# Substitutions in a nanobody against an archaeal nucleotide-binding protein

The starting design is a nanobody (VHH) set against helices and loops of a nucleotide-binding protein from a Thermoprotei archaeon.

Target sequence, possibly a single domain: MIKVLLDTNILALMLQERIDIFEELSNLLEERFLPLVLLENVEETLRKINLGRPSERGLFRRVLHIVGEKVIIVNSGIEEGLKTDDKIILYALNEGCYVATNDKALRRRLRRLGLPVIFYREAKKSFLIE

Starting nanobody: EVQLVESGGGLVQPGGSLRLSCAASGRTSSINAMAWFRQAPGQEREFVAGIYWNIDFDLYADSVRGRFTNSRDNSKNTLYLQMNSLRAEDTAVYYCAALVKRSNGYIVNSKNMDYWGQGTLVTVSS

Backbone model:
Amino acid sequence: MIKVLLDTNILALMLQERIDIFEELSNLLEERFLPLVLLENVEETLRKINLGRPSERGLFRRVLHIVGEKVIIVNSGIEEGLKTDDKIILYALNEGCYVATNDKALRRRLRRLGLPVIFYREAKKSFLIE
Amino acid sequence: EVQLVESGGGLVQPGGSLRLSCAASGRTSSINAMAWFRQAPGQEREFVAGIYWNIDFDLYADSVRGRFTNSRDNSKNTLYLQMNSLRAEDTAVYYCAALVKRSNGYIVNSKNMDYWGQGTLVTVSS
């Protein structure tokens, strides 16, 4: 079963675009898949709700609702003193995950390491694997 | 079956530099990652820096990022730690550790490492 580690920001983007990311990923992968999110990303999203801009709170609350309903939250087991992007990379290396993110810096690091990256291309309104 | 020997520790003034070495021997082809940990008296062992043997990926604890640099010499199976801008809080016994290719073989933390060296003392004091 394919594991897809989701960046919570891509979930936010898909809500803004009114796209069912789970249906889109199912069509893209043509296999069953397991959607995952790191606990560290959930904590980051909570901070955005609590300490971020008021205009974003509603969106990130909806992100957390989708996470609780449709996504498995995993604890990375990785040391606290590392950055979130490092934790994403380490988890994906260790578990053999596809990573879904639109963050360009993270995409480049994942590609350099040979990890499959799923990203949303706004011009084509579709997901791609690179 | 992997042996790790650290060297390069010593006494240095604040702001100074040291270079630690960790020589690996035995079944070194099994190594997936090597890392430095440190332990001050009365403290838990903490992660410092790590490097993966067959991929271009380095790790640093936030407390040392920008001051410490990993490097390795594949011909000697040796991991180095260049420690610059040393501070009193860097005083500790520094341990080298190795993680072999296996299930959970990418997770570098003090409870998941397969082999440990004996440690080398670094003292940062005026």

Numbering is sequential along each chain rather than by an antibody scheme. The binder's CDR2 residues Tyr52, Ile55, Phe57 and Leu59 cover a hydrophobic patch formed by the target's Ile89, Leu90, Leu93 and Leu113, while its Asp56 forms a salt bridge with target Arg112. CDR3 reaches the target's Asn94 and the loop from Gly77 to Glu79. Framework residues Phe47, Asp62 and Arg65 meet the target between Glu79 and Lys83.

All structures and outcomes here are unverified predictions from a structural model. Each round modifies the best design so far, the incumbent, and is compared with it.

## Round 1: N104S and Y106R

In CDR3, Asn104 hydrogen-bonds to target Asn94. Tyr106 makes a backbone hydrogen bond to the same residue and lies against it and target Leu93. What happens with serine and arginine in their places?

The variant is a far poorer predicted binder, and the model cannot place it reliably. Exchanging an aromatic ring for a flexible, charged chain may cost packing, although either substitution could be responsible.

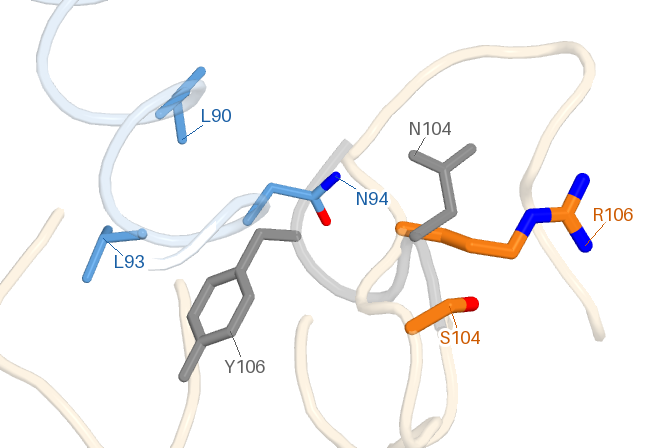
Y106R and N104S laid onto the incumbent's pose near target Leu90, Leu93 and Asn94, with old side chains gray, new ones orange and target residues blue. Throughout, dashed lines are the polar contacts of just the one model drawn; the text goes by what most predictions agree on, which may be fewer bonds.

## Round 2: V108N

Val108 in CDR3 only grazes target Glu79. How does a polar side chain of similar size fare?

The modelled interaction gets stronger, and V108N joins the incumbent. Asn108 hydrogen-bonds to the backbone of target Glu79 and rests against target Leu82. An amide can pair with exposed backbone as valine's side chain cannot, which probably explains the gain.

Nearby, the binder's Asn104 loses its hydrogen bond. Its Tyr106 gives up Leu93 and the backbone bond to Asn94, and now sits against the target's Ile78, Leu90, Tyr91 and Asn94.

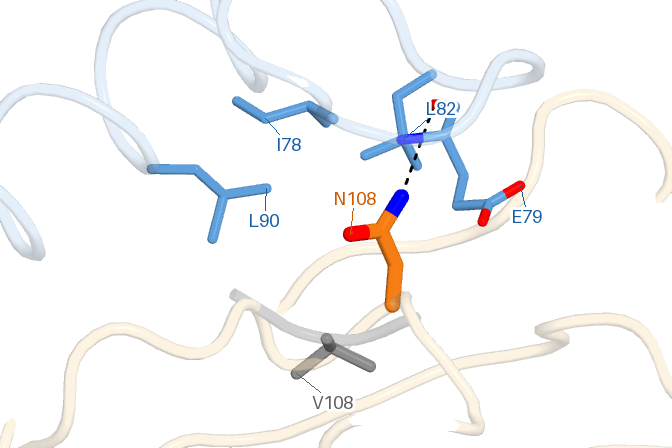
V108N beside target Ile78, Glu79, Leu82 and Leu90.

## Round 3: I55S and G105D

Ile55 in CDR2 packs against target Leu93 and Leu113, while Gly105 in CDR3 brushes target Asn94. Do serine and aspartate suit these sites?

The pair is disfavored by the calculation. Ser55 retains only faint contact with target Leu113. Asp105 makes a backbone hydrogen bond to target Asn94, and other hydrogen bonds appear, but they apparently do not make up for the lost hydrophobic cover.

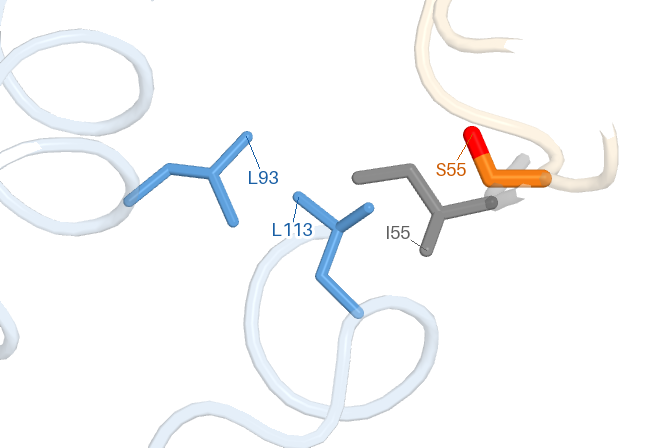
I55S beside target Leu93 and Leu113.

## Round 4: D56A, S103T, Y106T and I107V

Asp56 in CDR2 now lightly touches target Arg112 and Leu113. In CDR3, Ser103 has no steady partner, Tyr106 lies between target Ile78 and Asn94, and Ile107 skims target Leu90. What follows when all four change?

The result is far inferior by the score, with no dependable pose. The binder's Tyr106 has the most packing to lose, and threonine is much smaller, so that substitution is the leading suspect.

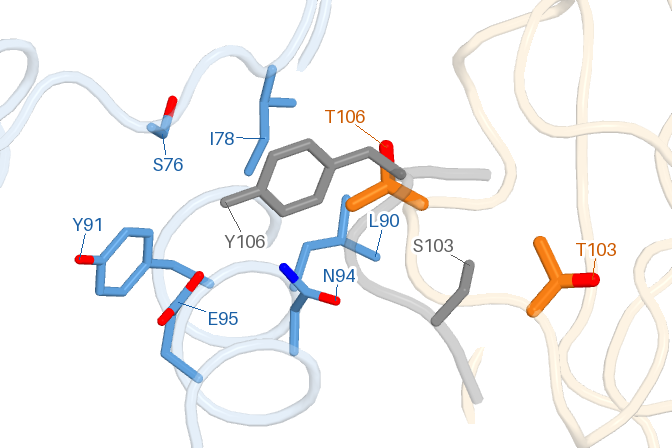
Y106T and S103T with target Ser76, Ile78, Leu90, Tyr91, Asn94 and Glu95.

## Round 5: S110K

Ser110 in CDR3 makes no lasting contact with the target. Does a long, positive side chain matter here?

The substitution is predicted to be harmless but no real help, so the incumbent stands. Lys110 finds no steady partner either, which probably accounts for the indifference.

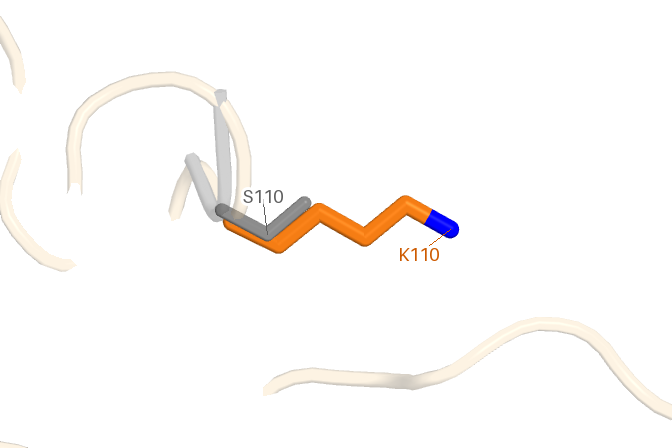
S110K, with no target residue near enough to draw.

## Round 6: Y52I and Y106E

Tyr52 in CDR2 covers target Leu90 and Leu93, and Tyr106 in CDR3 meets target Ile78, Leu90, Tyr91 and Asn94. Can isoleucine and glutamate stand in for them?

The calculation strongly disfavors this variant and settles on no convincing arrangement. Both rings around target Leu90 are gone, and glutamate would bring charge to a largely nonpolar site. The two effects cannot be separated.

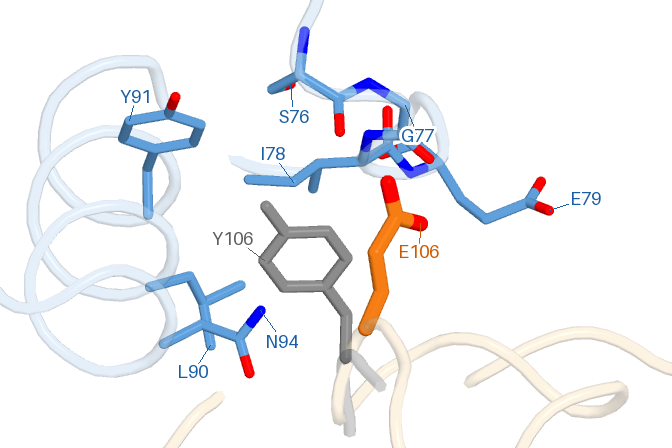
Y106E laid onto the incumbent's pose near target Ile78, Leu90, Tyr91 and Asn94.

## Round 7: I55L

The binder's Ile55 contacts target Leu93 and Leu113. What does moving the branch in its side chain do?

The modelled interaction is about as strong as before, and the incumbent is unchanged. Leu55 packs against target Leu93 alone, suggesting that either isomer supplies enough hydrophobic bulk.

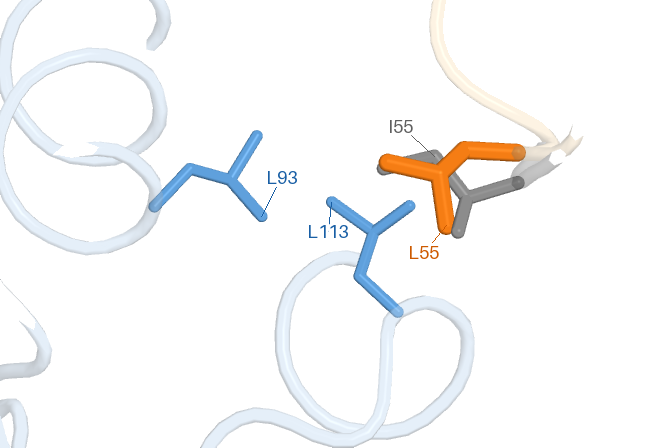
I55L beside target Leu93 and Leu113.

## Round 8: F57Q, R102E, S103G and N104G

Phe57 in CDR2 sits on target Ile89, Leu90, Leu93 and Leu113. The three CDR3 residues have no steady contacts. How does this combination compare?

It is predicted to be very harmful, leaving the binder's position uncertain. Polar glutamine seems ill suited to the hydrophobic patch, though a charge reversal and added glycines could also unsettle CDR3.

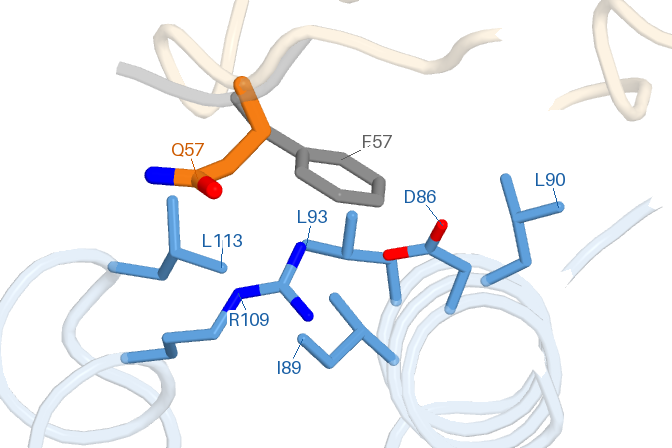
F57Q laid onto the incumbent's pose near target Ile89, Leu90, Leu93 and Leu113.

## Round 9: M113L

The binder's Met113, in CDR3, has no persistent target contact. Does leucine make a difference?

The two designs are about level by the score, so methionine stays. Leucine is likewise out of contact, and a new hydrogen bond from binder Asn109 to target Glu79 brings no evident advantage.

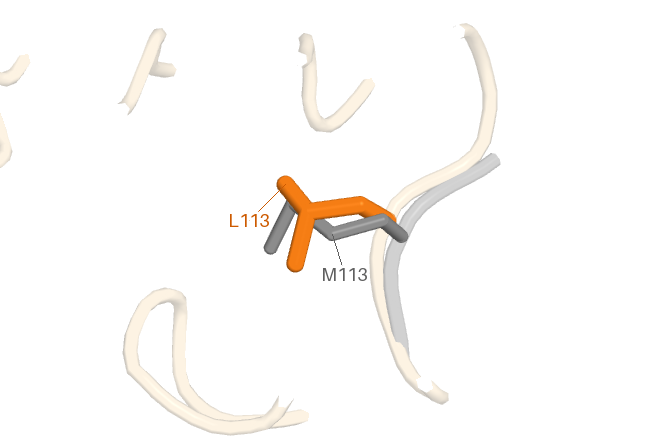
M113L, with no target residue close enough to show.

## Round 10: N104Y, Y106N, I107W and N108Y

Within CDR3, Asn104 lacks a steady partner, Tyr106 packs between target Ile78 and Asn94, Ile107 grazes target Leu90, and Asn108 bonds to the backbone of target Glu79. What comes of redistributing the loop's aromatic bulk?

This is a much poorer predicted binder, without a trustworthy pose. New rings may crowd the loop while failing to replace the packing at 106 and the amide at 108.

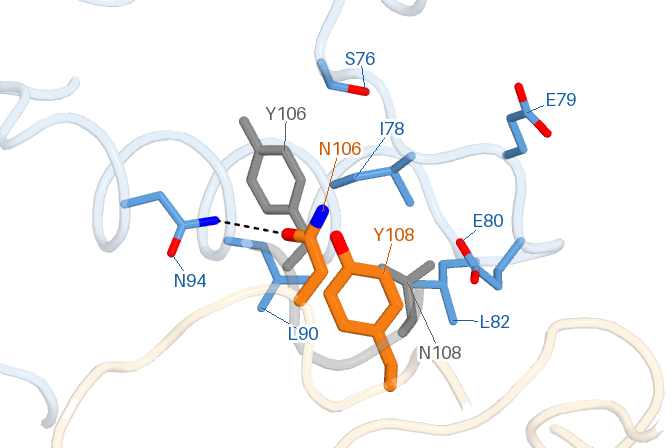
N108Y and Y106N near target Ile78, Glu79, Leu82, Leu90 and Asn94.

## Round 11: Y106L and N108Y

The binder's Tyr106 lies against target Ile78, Leu90, Tyr91 and Asn94, and its Asn108 engages target Glu79 and Leu82. Will leucine and tyrosine serve instead?

The modelled interaction gets much weaker, and no reliable placement emerges. Hydrophobicity alone may be insufficient at 106, or tyrosine may be too large at 108.

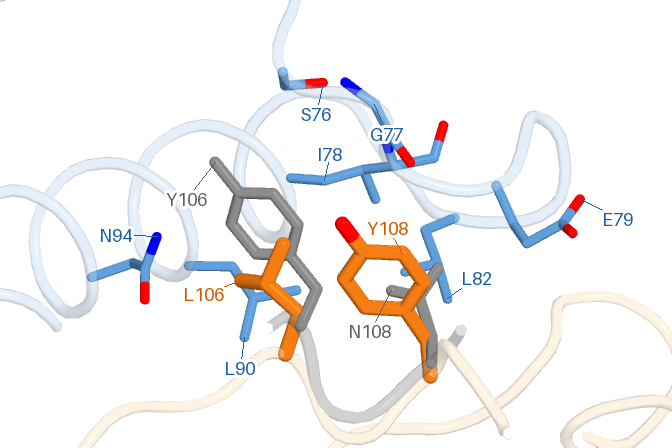
N108Y and Y106L near target Ile78, Glu79, Leu82, Leu90 and Asn94.

## Round 12: N104H and N109R

In CDR3, Asn104 has no stable contact and Asn109 rests on target Glu79. What do histidine and arginine bring?

The variant is markedly inferior by the score. His104 just reaches target Asn94, and Arg109 bonds to the backbone of target Gly77 instead of pairing with Glu79. Binder Asn108 loses its hydrogen bond to target Glu79, so a disturbed grip on this loop is a plausible cause.

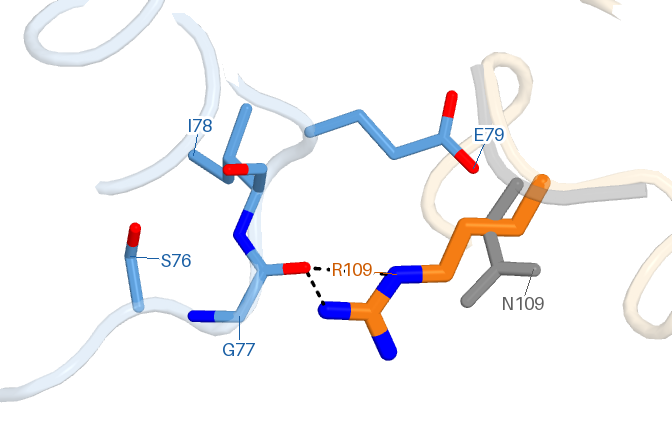
N109R beside target Ser76, Gly77, Ile78 and Glu79.

## Round 13: N32G, F57L, N104G and S110K

The binder's Phe57 covers target Ile89, Leu90, Leu93 and Leu113. Asn32 in CDR1 and Asn104 and Ser110 in CDR3 make no steady contacts. What is the net effect of these four substitutions?

The calculation favors them, and all four enter the incumbent. Leu57 keeps target Ile89 and Leu113, Gly104 brushes target Asn94, and Gly32 and Lys110 have no steady partners.

Elsewhere, binder Asp62 gains a salt bridge with target Lys83, binder Ile107 packs on target Leu90, and binder Asn109 bonds to the backbone of target Gly77. A smaller but still hydrophobic residue at 57 may let the binder settle differently, though no single substitution can be credited.

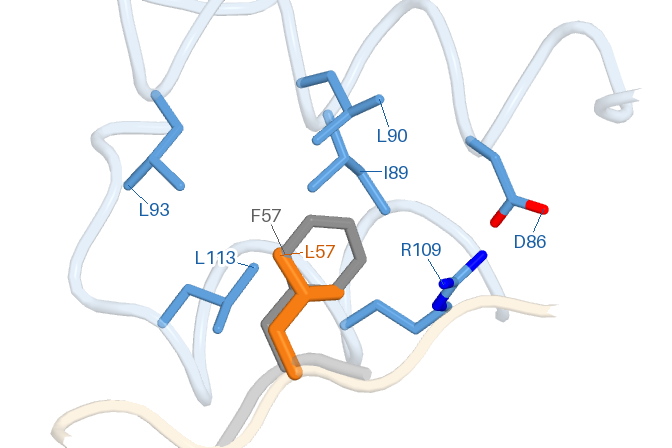
F57L near target Ile89, Leu90, Leu93 and Leu113.

## Round 14: I55L and N112D

The binder's Ile55 still meets target Leu93 and Leu113, while its CDR3 residue Asn112 has no steady contact. How do leucine and aspartate fare together?

The variant is a better predicted binder and becomes the incumbent. Leu55 packs on target Leu93, and Asp112 stays out of contact. These contacts do not explain the gain. Since I55L alone was neutral earlier, N112D or the changed background may matter.

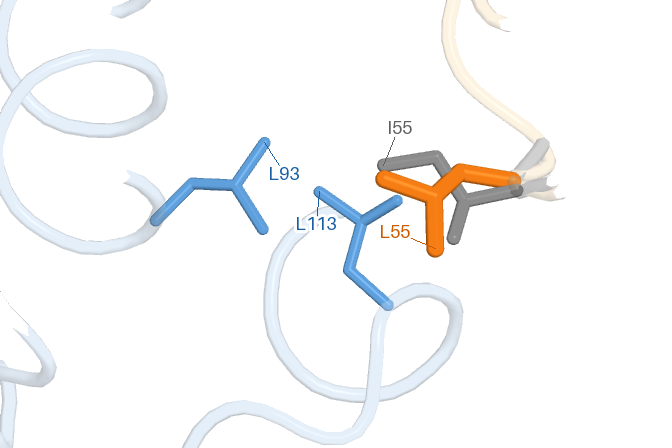
I55L next to target Leu93 and Leu113.

## Round 15: D56Y, L59Y, Y106L and K110W

In CDR2, Asp56 forms a salt bridge with target Arg112, and Leu59 packs against target Asp86 and Leu90. In CDR3, Tyr106 lies between target Ile78 and Asn94, and Lys110 grazes target Glu79. What results from adding three rings and removing one?

The set is predicted to be severely harmful, and the pose becomes uncertain. Losing the salt bridge, crowding the interface and removing the binder's Tyr106 could each contribute.

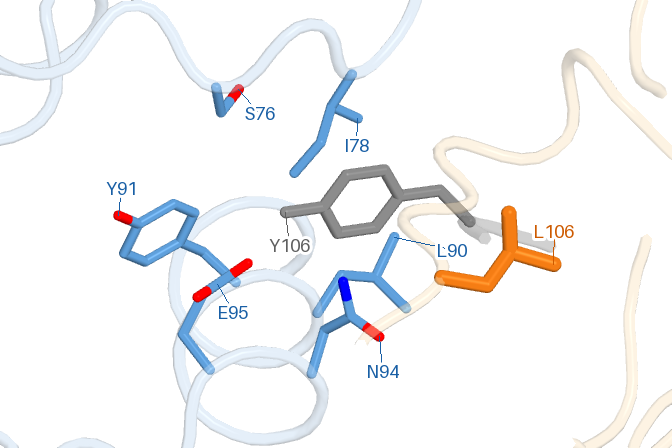
Y106L laid onto the incumbent's pose near target Ile78, Leu90, Tyr91 and Asn94.

## The resulting design

The best design comes from round 14 and carries N32G, I55L, F57L, N104G, V108N, S110K and N112D. It is a far better predicted binder than the start, with a confidently modelled interface.

Final nanobody: EVQLVESGGGLVQPGGSLRLSCAASGRTSSIGAMAWFRQAPGQEREFVAGIYWNLDLDLYADSVRGRFTNSRDNSKNTLYLQMNSLRAEDTAVYYCAALVKRSGGYINNKKDMDYWGQGTLVTVSS

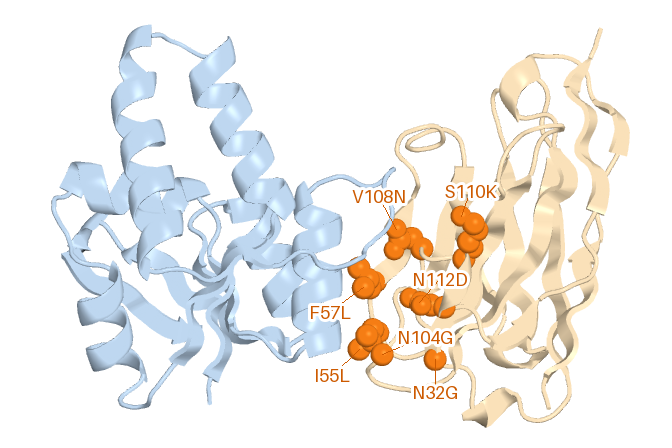
The final complex, with the target pale blue, the binder pale orange and side chains that differ from the start as orange spheres.

## What this target wants from a binder

The predictions favor hydrophobic cover over the target's Ile89, Leu90, Leu93 and Leu113, supplied by binder Tyr52, Leu55, Leu57, Leu59 and Ile107. Isoleucine also serves at 55, whereas variants with polar residues at 55 or 57 fare worse.

They also favor keeping the binder's Tyr106. Every variant replacing it loses its reliable pose, although each carries other substitutions too.

Along the target's Gly77 to Glu79 loop, the predictions favor small amides that bond to backbone: binder Asn108, the only gain traced to one substitution, and Asn109. Variants with bulky residues there do badly. Salt bridges complete the modelled interface, pairing binder Asp56, Asp62 and Arg65 with target Arg112, Lys83 and Asp86, respectively. Single substitutions at binder positions 110 and 113, which lack steady contacts, make little predicted difference.